Nanobody variants against the ribosome maturation factor RimM

The target is RimM from Gammaproteobacteria: MPVAERWVVLGRVTGAYGVRGWVKVRSYTQPADNILRYTPWWIAQQGGQKEYPVVSGRVQGGFVVAQLAGLDVREAAMALAGSAISAPRSLLPPLPAGEYYWSDLIGLKVVNQEGVDFGTVTRLFETGANDVLVVDDGETERFIPYVFGMYVSAVDLEAGLMRVDWDADF

The starting binder is a nanobody, numbered sequentially along its chain rather than by an antibody scheme: EVQLVESGGGLVQPGGSLRLSCVGSGRTEEIVLMGWYRQAPGQEPEFLARIFISGIIDYADSVKGRFTISRDLAKSTVYLQMDYLKPEDTAVYYCNAYLKDGMDEAWGQGTQVTVSS

Structure prediction before any mutation:
């Protein structure tokens, strides 16, 4: 069975930077400027996504600024404000074993070591330590630190499954 | 809203012990994890320990074996027992909490710990 192309949301355009069509972005990559390495970006617009090669960029005052090909006036940059920035998963570099993009983890079914179904990963949030999975079975949310080899024992993206070492009574 | 108030800091000799407390008030039933961080002047904040509503406890490697986090759920209070203190442990210690949706975060005002001979 061929695997459907997956899209990864890398960030979001927050506005224009300057008058020459640069954009401000909120990056979801770590470090934040890694988003600049993933070219081209696909940016949601009326009528679908449009491809924008990344020409240049840098970190500026706590956010990323980028120059996109074909975007050379402020009004055009402002029109993209609020839009998601995506790339096909196949164009992103591989991650070390046990590391995954958040978009890879969202939607996975979570089961514990005893086979108890905890529902699905609905979101993650950052802390000063590890990211925390929010796992929801429709009744209860569970908050499980993403620590591969400790609390997360397996991730199988093809099966859509994550196994955790987490007591159902927690 | 959740408000957090730390206490128990002070001056202690190397090798000594301190016990910090963090008392929560407000919507404390919404808390899903509480933890301790510290920050020395000119340094980035450092994670120390946390306890989830489930009872699972994580420690930073730098303090494992010397620091112990515990809680009293009836009092909405989290403690940090700090043993074998070193001058390098000198910092302002902060309690924090994450609320149910994981997007709300509360921090205390901090309590100073000074370890010197």
């Amino acid at each position: 069975m061929p695997v459907a192309e997956r899209w990864v949301v890398l960030g979001r355009v927050t506005g224009a930077y300057g008058v020459r069509g640069w954009v401000k972005v909120r990056s979801y990559t770590q470090p934040a400027d890694n988003i600049l390495r993933y070219t081209p970006w696909w940016i949601a617009q009326q009528g679908g996504q449009k491809e924008y090669p990344v020409v240049s960029g840098r970190v500026q005052g706590g956010f990323v600024v980028a120059q996109l090909a074909g975007l050379d006036v402020r009004e055009a940059a402002m029109a993209l404000a609020g839009s998601a920035i995506s790339a096909p998963r196949s164009l992103l570099p591989p991650l070390p074993a046990g590391e995954y993009y958040w978009s890879d983890l969202i939607g996975l079914k979570v089961v514990n070591q005893e086979g108890v179904d905890f529902g699905t990963v609905t979101r993650l949030f950052e802390t000063g330590a590890n990211d925390v999975l929010v796992v929801d079975d429709g009744e209860t949310e569970r908050f499980i630190p993403y620590v591969f080899g400790m609390y997360v024992s397996a991730v199988d993206l093809e099966a859509g499954l994550m196994r955790v070492d987490w007591d159902a009574d927690f | 809203e959740v408000q957090l108030v730390e206490s128990g800091g002070g001056l202690v000799q190397p090798g000594g012990s301190l016990r910090l407390s963090c008392v929560g008030s407000g919507r404390t039933e919404e808390i899903v994890l509480m933890g301790w961080y510290r920050q020395a002047p000119g340094q980035e904040p450092e994670f120390l320990a946390r306890i989830f509503i489930s009872g699972i406890i994580d420690y930073a490697d730098s303090v494992k074996g010397r620091f112990t986090i515990s809680r009293d759920l009836a009092k909405s209070t989290v403690y940090l027992q700090m043993d074998y203190l070193k001058p390098e442990d000198t910092a302002v210690y902060y309690c924090n909490a994450y609320l149910k949706d994981g997007m709300d975060e509360a921090w205390g005002q901090g309590t100073q710990v000074t370890v010197s001979s």

All structures and binding outcomes described here are computed predictions, not measurements.

1. How does G102R, in the binder's CDR3, compare with the starting design, which serves as the first parent sequence? Prediction: The variant scores below the parent sequence. Arginine puts a long, positively charged side chain where glycine has none, and it restricts the backbone. Neither version is placed on RimM with confidence, so the decline cannot be traced to a contact. Gly102 stays.

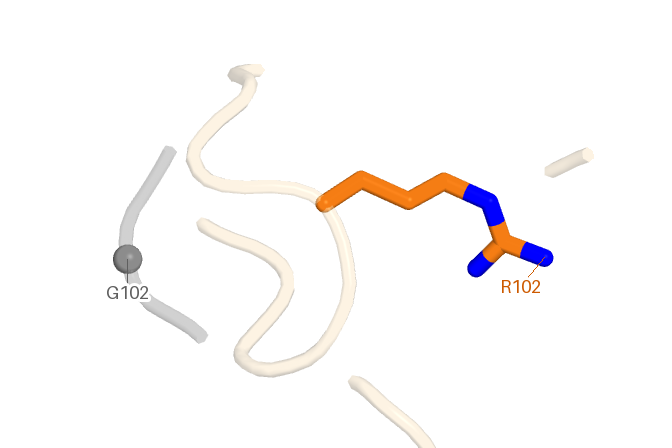
G102R is shown with the old binder laid onto the new pose, in the close-up colours of gray for the old side chain, orange for the new and blue for target residues, though none is near enough to draw here. Each close-up shows one of several predicted models, with close polar atoms joined by dashes; the text follows the consensus of the predictions, so the two can differ.

2. What happens with F52M/Y98E, which changes the binder's CDR2 and CDR3 together? Prediction: The pair underperforms in silico. Flexible methionine replaces the flat ring of Phe52, and negatively charged glutamate replaces the ring of Tyr98. Losing aromatic surface may be costly, but there is no reliable pose before or after, and the two effects cannot be separated. Neither mutation is kept.

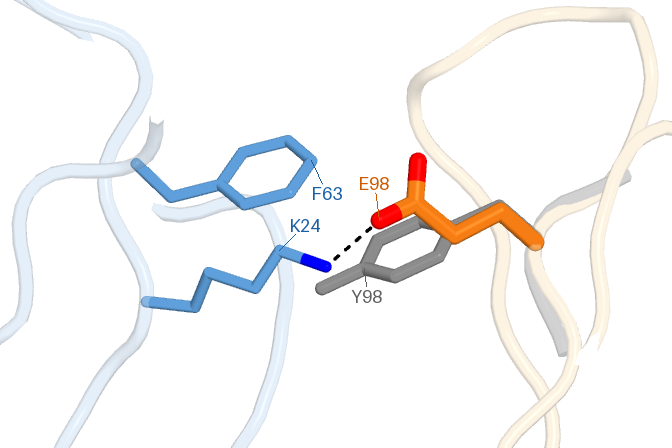
Y98E is shown with target Lys24 and Phe63, the old binder superimposed on the new pose.

3. How does the binder fare with S54F in CDR2? Prediction: It scores below the parent sequence. A small hydroxyl-bearing side chain gives way to a large hydrophobic ring, which generally pays off only if it finds a surface to cover. The binding arrangement is uncertain with either residue, so the model offers no specific cause. Ser54 remains.

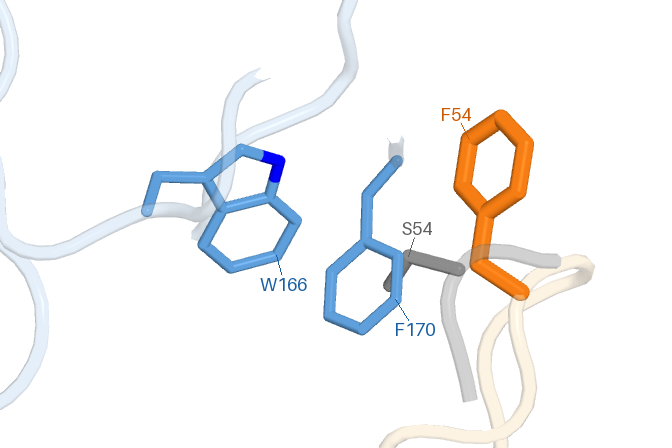
S54F is shown with target Trp166 and Phe170.

4. What is the effect of S54L/D58N, both in the binder's CDR2? Prediction: This variant also underperforms in silico. Leucine adds nonpolar bulk at position 54, while asparagine keeps roughly the shape of Asp58 but removes its charge. No trustworthy interface emerges, and either mutation could be responsible. Both are dropped.

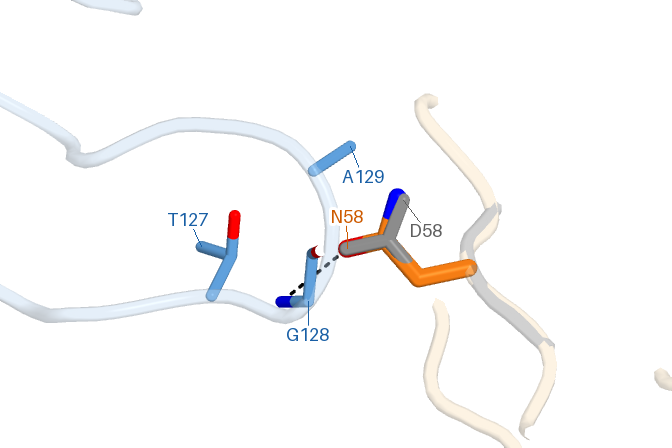
D58N is shown with target Thr127, Gly128 and Ala129, the old binder superimposed on the new pose.

5. Where does F52R, in CDR2, leave the binder? Prediction: The variant scores below the parent sequence. Arginine trades a rigid hydrophobic ring for a flexible, positively charged group that needs water or a polar partner. Like the parent sequence, the variant lacks a dependable pose, so the surroundings of that charge are unknown. Phe52 is retained.

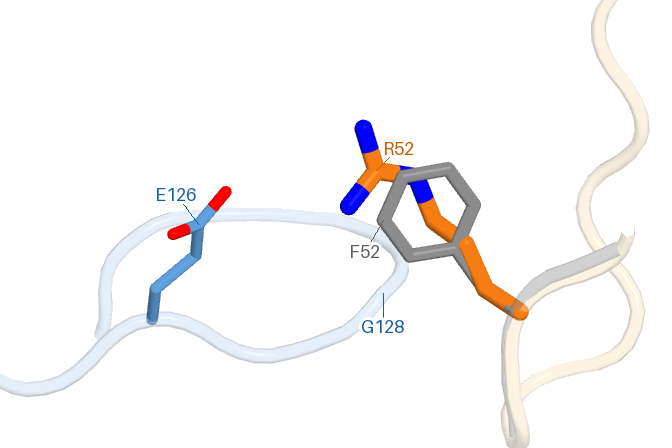
F52R is shown with target Glu126 and Gly128, the old binder superimposed on the new pose.

6. How does R50K/Y98F, spanning the binder's CDR2 and CDR3, compare? Prediction: The parent sequence outperforms it in silico. Lysine preserves the charge of Arg50 but offers fewer hydrogen-bonding options, and phenylalanine preserves the ring of Tyr98 but lacks its hydroxyl. These polar groups may matter, although the unresolved poses cannot show how, and neither mutation is tested alone. Arg50 and Tyr98 stay.

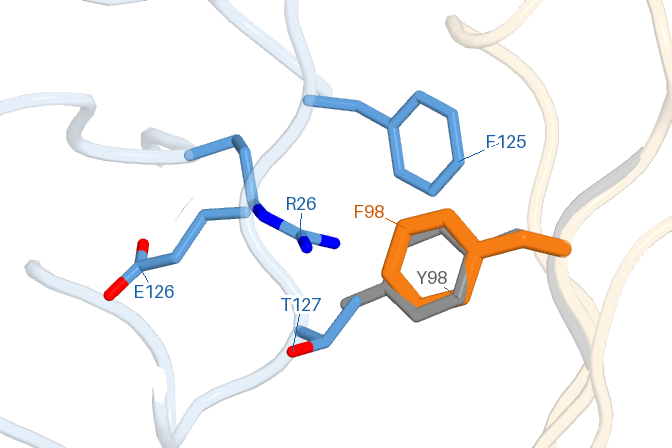
Y98F is shown with target Arg26, Phe125, Glu126 and Thr127, the old binder superimposed on the new pose.

7. What does F52D do in the binder's CDR2? Prediction: It scores below the parent sequence. Aspartate is short and negative, nearly the opposite of arginine, yet the outcome is similar. This suggests that losing phenylalanine matters more than the sign of the new charge, though no credible contacts are available to confirm it. The mutation is discarded.

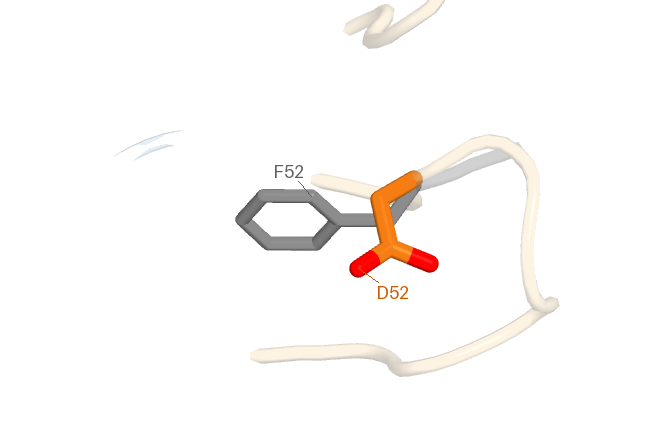
F52D is shown with the old binder superimposed on the new pose and no target residue near enough to draw.

8. How does G102T in the binder's CDR3 perform? Prediction: The variant underperforms in silico. Threonine is neutral and much smaller than arginine, but it branches close to the backbone and limits the shapes a loop can take. The binder's placement is still uncertain, so contacts do not explain the result. Gly102 is kept.

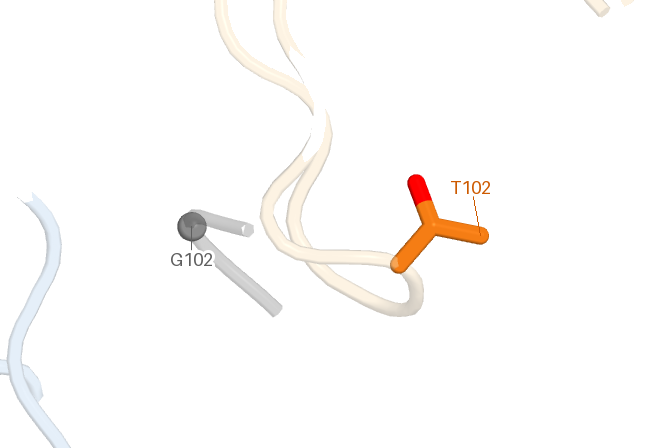
G102T is shown with the old binder superimposed on the new pose and no target residue near enough to draw.

9. What follows from F52W in the binder's CDR2? Prediction: It scores below the parent sequence. Tryptophan keeps the position aromatic while enlarging the ring system and adding a hydrogen-bond donor. Aromatic character alone therefore seems insufficient to replace phenylalanine, but neither version has a pose firm enough to show why. The parent sequence is unchanged.

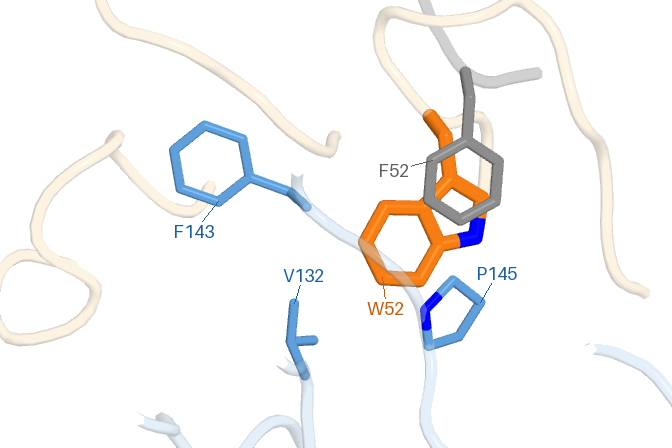
F52W is shown with target Val132, Phe143 and Pro145.

10. How does the binder respond to G102F in CDR3? Prediction: This variant underperforms in silico, again with no reliable interface before or after. Charged, small polar and now aromatic side chains have all lowered the prediction here. One inference that fits them all is that the loop benefits from the backbone freedom of glycine. Gly102 stays.

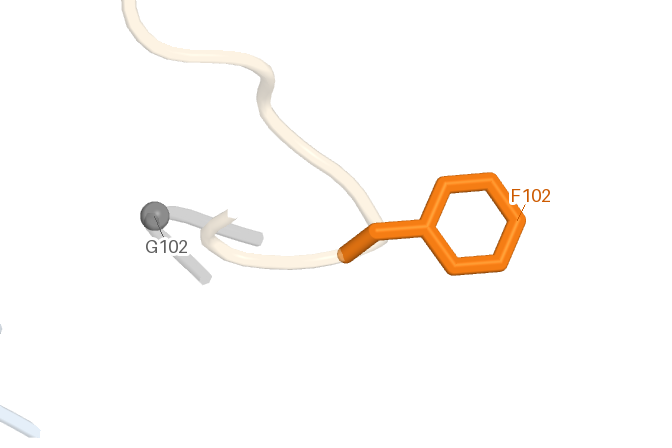
G102F is shown with the old binder superimposed on the new pose and no target residue near enough to draw.

11. What is the outcome of K100R/M103L, both in the binder's CDR3? Prediction: The variant scores above the parent sequence. Where the earlier binder has no dependable placement, this one has a modelled interface. Its Arg100 forms a salt bridge with target Glu141, and the backbone of Arg100 hydrogen-bonds to target Arg123, both in strands of RimM. Lysine is positive too, but arginine's flat guanidinium group may pair more readily with a carboxylate. Leu103 makes no persistent contact with the target, though it could influence the loop's shape. Because the mutations arrive together, neither can take sole credit. Both enter the new parent sequence.

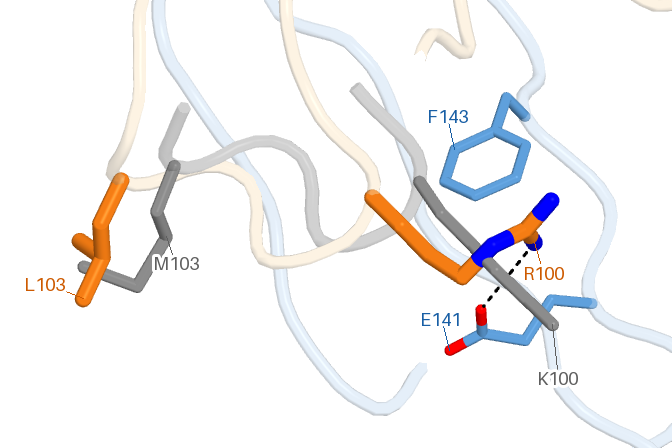
K100R/M103L is shown with target Glu141 and Phe143.

12. With that parent sequence, how does D58G in CDR2 fare? Prediction: It underperforms in silico. The binder's Asp58 hydrogen-bonds to Tyr151 in a target loop, whereas with glycine the whole pose becomes uncertain. Glycine removes the side chain and loosens the backbone, and either change might unsettle this part of the interface. The result does not establish that the hydrogen bond itself is essential. Asp58 is retained.

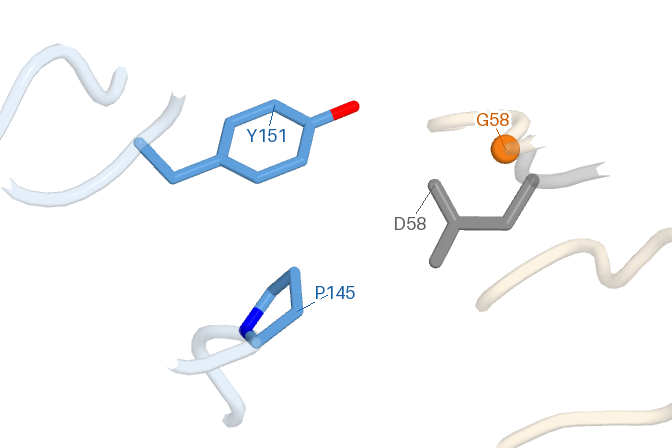
D58G is shown with target Pro145 and Tyr151.

13. What about D58E at the same CDR2 position? Prediction: The variant outperforms the parent sequence in silico. Glutamate keeps the negative charge and adds a methylene group. The hydrogen bond from Asp58 to target Tyr151 is lost, and Glu58 instead rests against target Pro145. The binder's Arg50 also shifts its hydrogen bond from the side chain of target Asn130 to that residue's backbone. Taken with the glycine result, this suggests that position 58 benefits from a side chain that reaches the target, without depending on one particular hydrogen bond. Glu58 is carried forward.

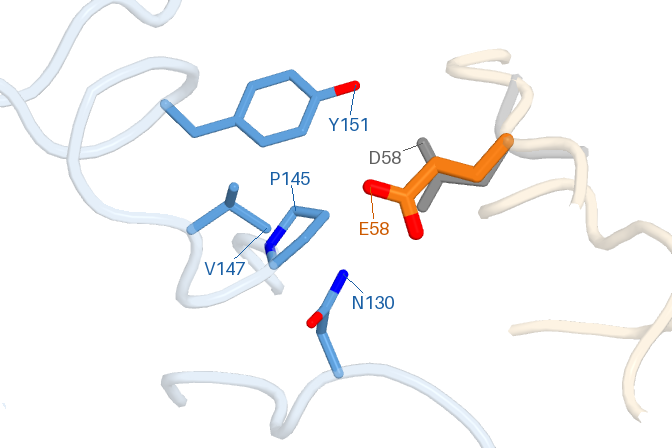
D58E is shown with target Asn130, Pro145, Val147 and Tyr151.

14. How does F52W in CDR2 perform in the updated parent sequence? Prediction: It scores far below the parent sequence. The binder's Phe52 lies against Val132 and Pro145, nonpolar residues in the target's strands, and with tryptophan the model no longer settles on a reliable pose. The larger ring may fit this surface poorly. Methionine (in a double mutant), arginine and aspartate also underperformed earlier, which is consistent with a preference for both the size and the hydrophobic face of phenylalanine. Phe52 stays.

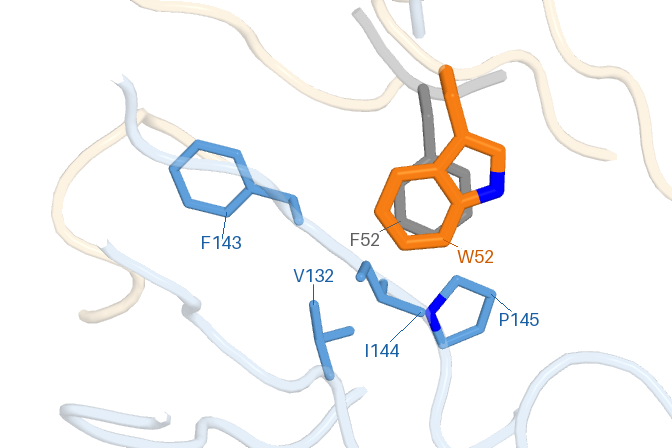
F52W is shown with target Val132, Phe143, Ile144 and Pro145.

15. What does I56W do in the binder's CDR2? Prediction: The variant scores far above the parent sequence. Ile56 already touches Tyr151, Trp166 and Phe170, an aromatic group in the target's loops, and Trp56 meets the same residues. Its broad ring probably covers them more fully than isoleucine can. Neighbouring binder residues gain as well: Ile53 now contacts target Phe143, while Glu58 both leans against target Tyr151 and hydrogen-bonds to it. Some of the benefit may thus come from better seating of CDR2 as a whole. Trp56 is kept.

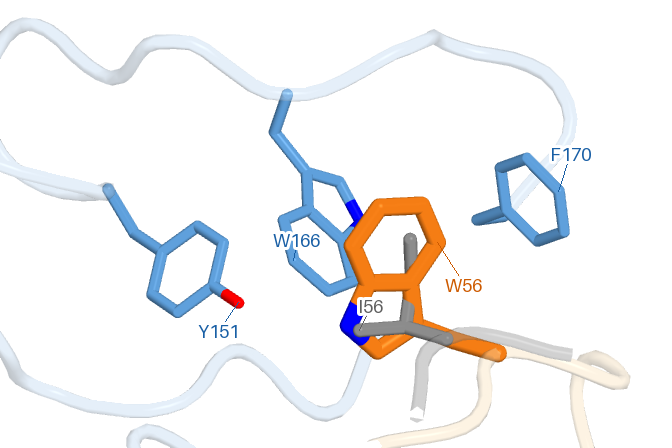
I56W is shown with target Tyr151, Trp166 and Phe170.

The best design overall carries I56W/D58E/K100R/M103L. It far outperforms the starting design in silico, and its interface is predicted with moderate confidence.

Its sequence is: EVQLVESGGGLVQPGGSLRLSCVGSGRTEEIVLMGWYRQAPGQEPEFLARIFISGWIEYADSVKGRFTISRDLAKSTVYLQMDYLKPEDTAVYYCNAYLRDGLDEAWGQGTQVTVSS

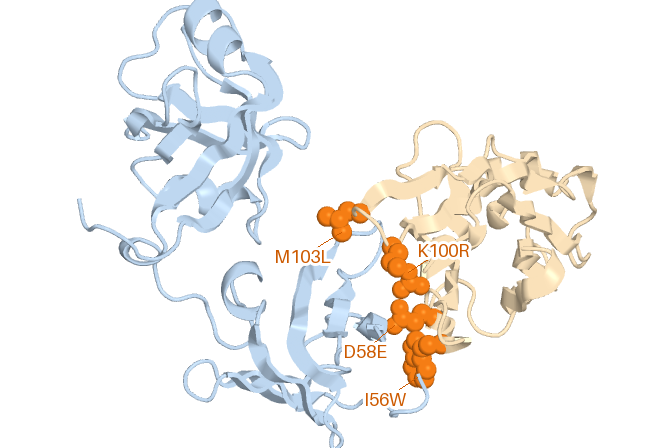
The final complex is shown with the target in pale blue, the binder in pale orange and the side chains that differ from the start as orange spheres.

What, then, does RimM want from a binder? The predictions favor hydrophobic CDR2 side chains matched to the surface each one covers. Tryptophan suits binder position 56, against target Tyr151, Trp166 and Phe170, while phenylalanine suits position 52, against target Val132, Phe143 and Pro145. The binder's Val32 and Ile53 add contact with target Phe143, and its Leu33 meets target Phe125, although these binder positions are never varied.

Among polar residues, the predictions favor glutamate at binder position 58, reaching target Pro145 and Tyr151. They also favor arginine at position 100, paired with target Glu141, though it is tested only alongside Leu103. In the final model, the target loop from Thr127 to Ala129 is held by residues present from the start. The binder's Arg50 hydrogen-bonds to Thr127, its Tyr37 and Tyr98 hydrogen-bond to the backbone of Gly128, and its Phe47 rests against Ala129. Tyr98 also lies against target Phe125 and Thr127, which argues for keeping both its ring and its hydroxyl.

The predictions disfavor replacing the binder's Phe52, notably with tryptophan, and removing the side chain at position 58. With less certainty, since those variants have no reliable pose, they also disfavor replacing Gly102 or putting a bulky hydrophobic residue in place of Ser54, which touches target Phe170 in the final model.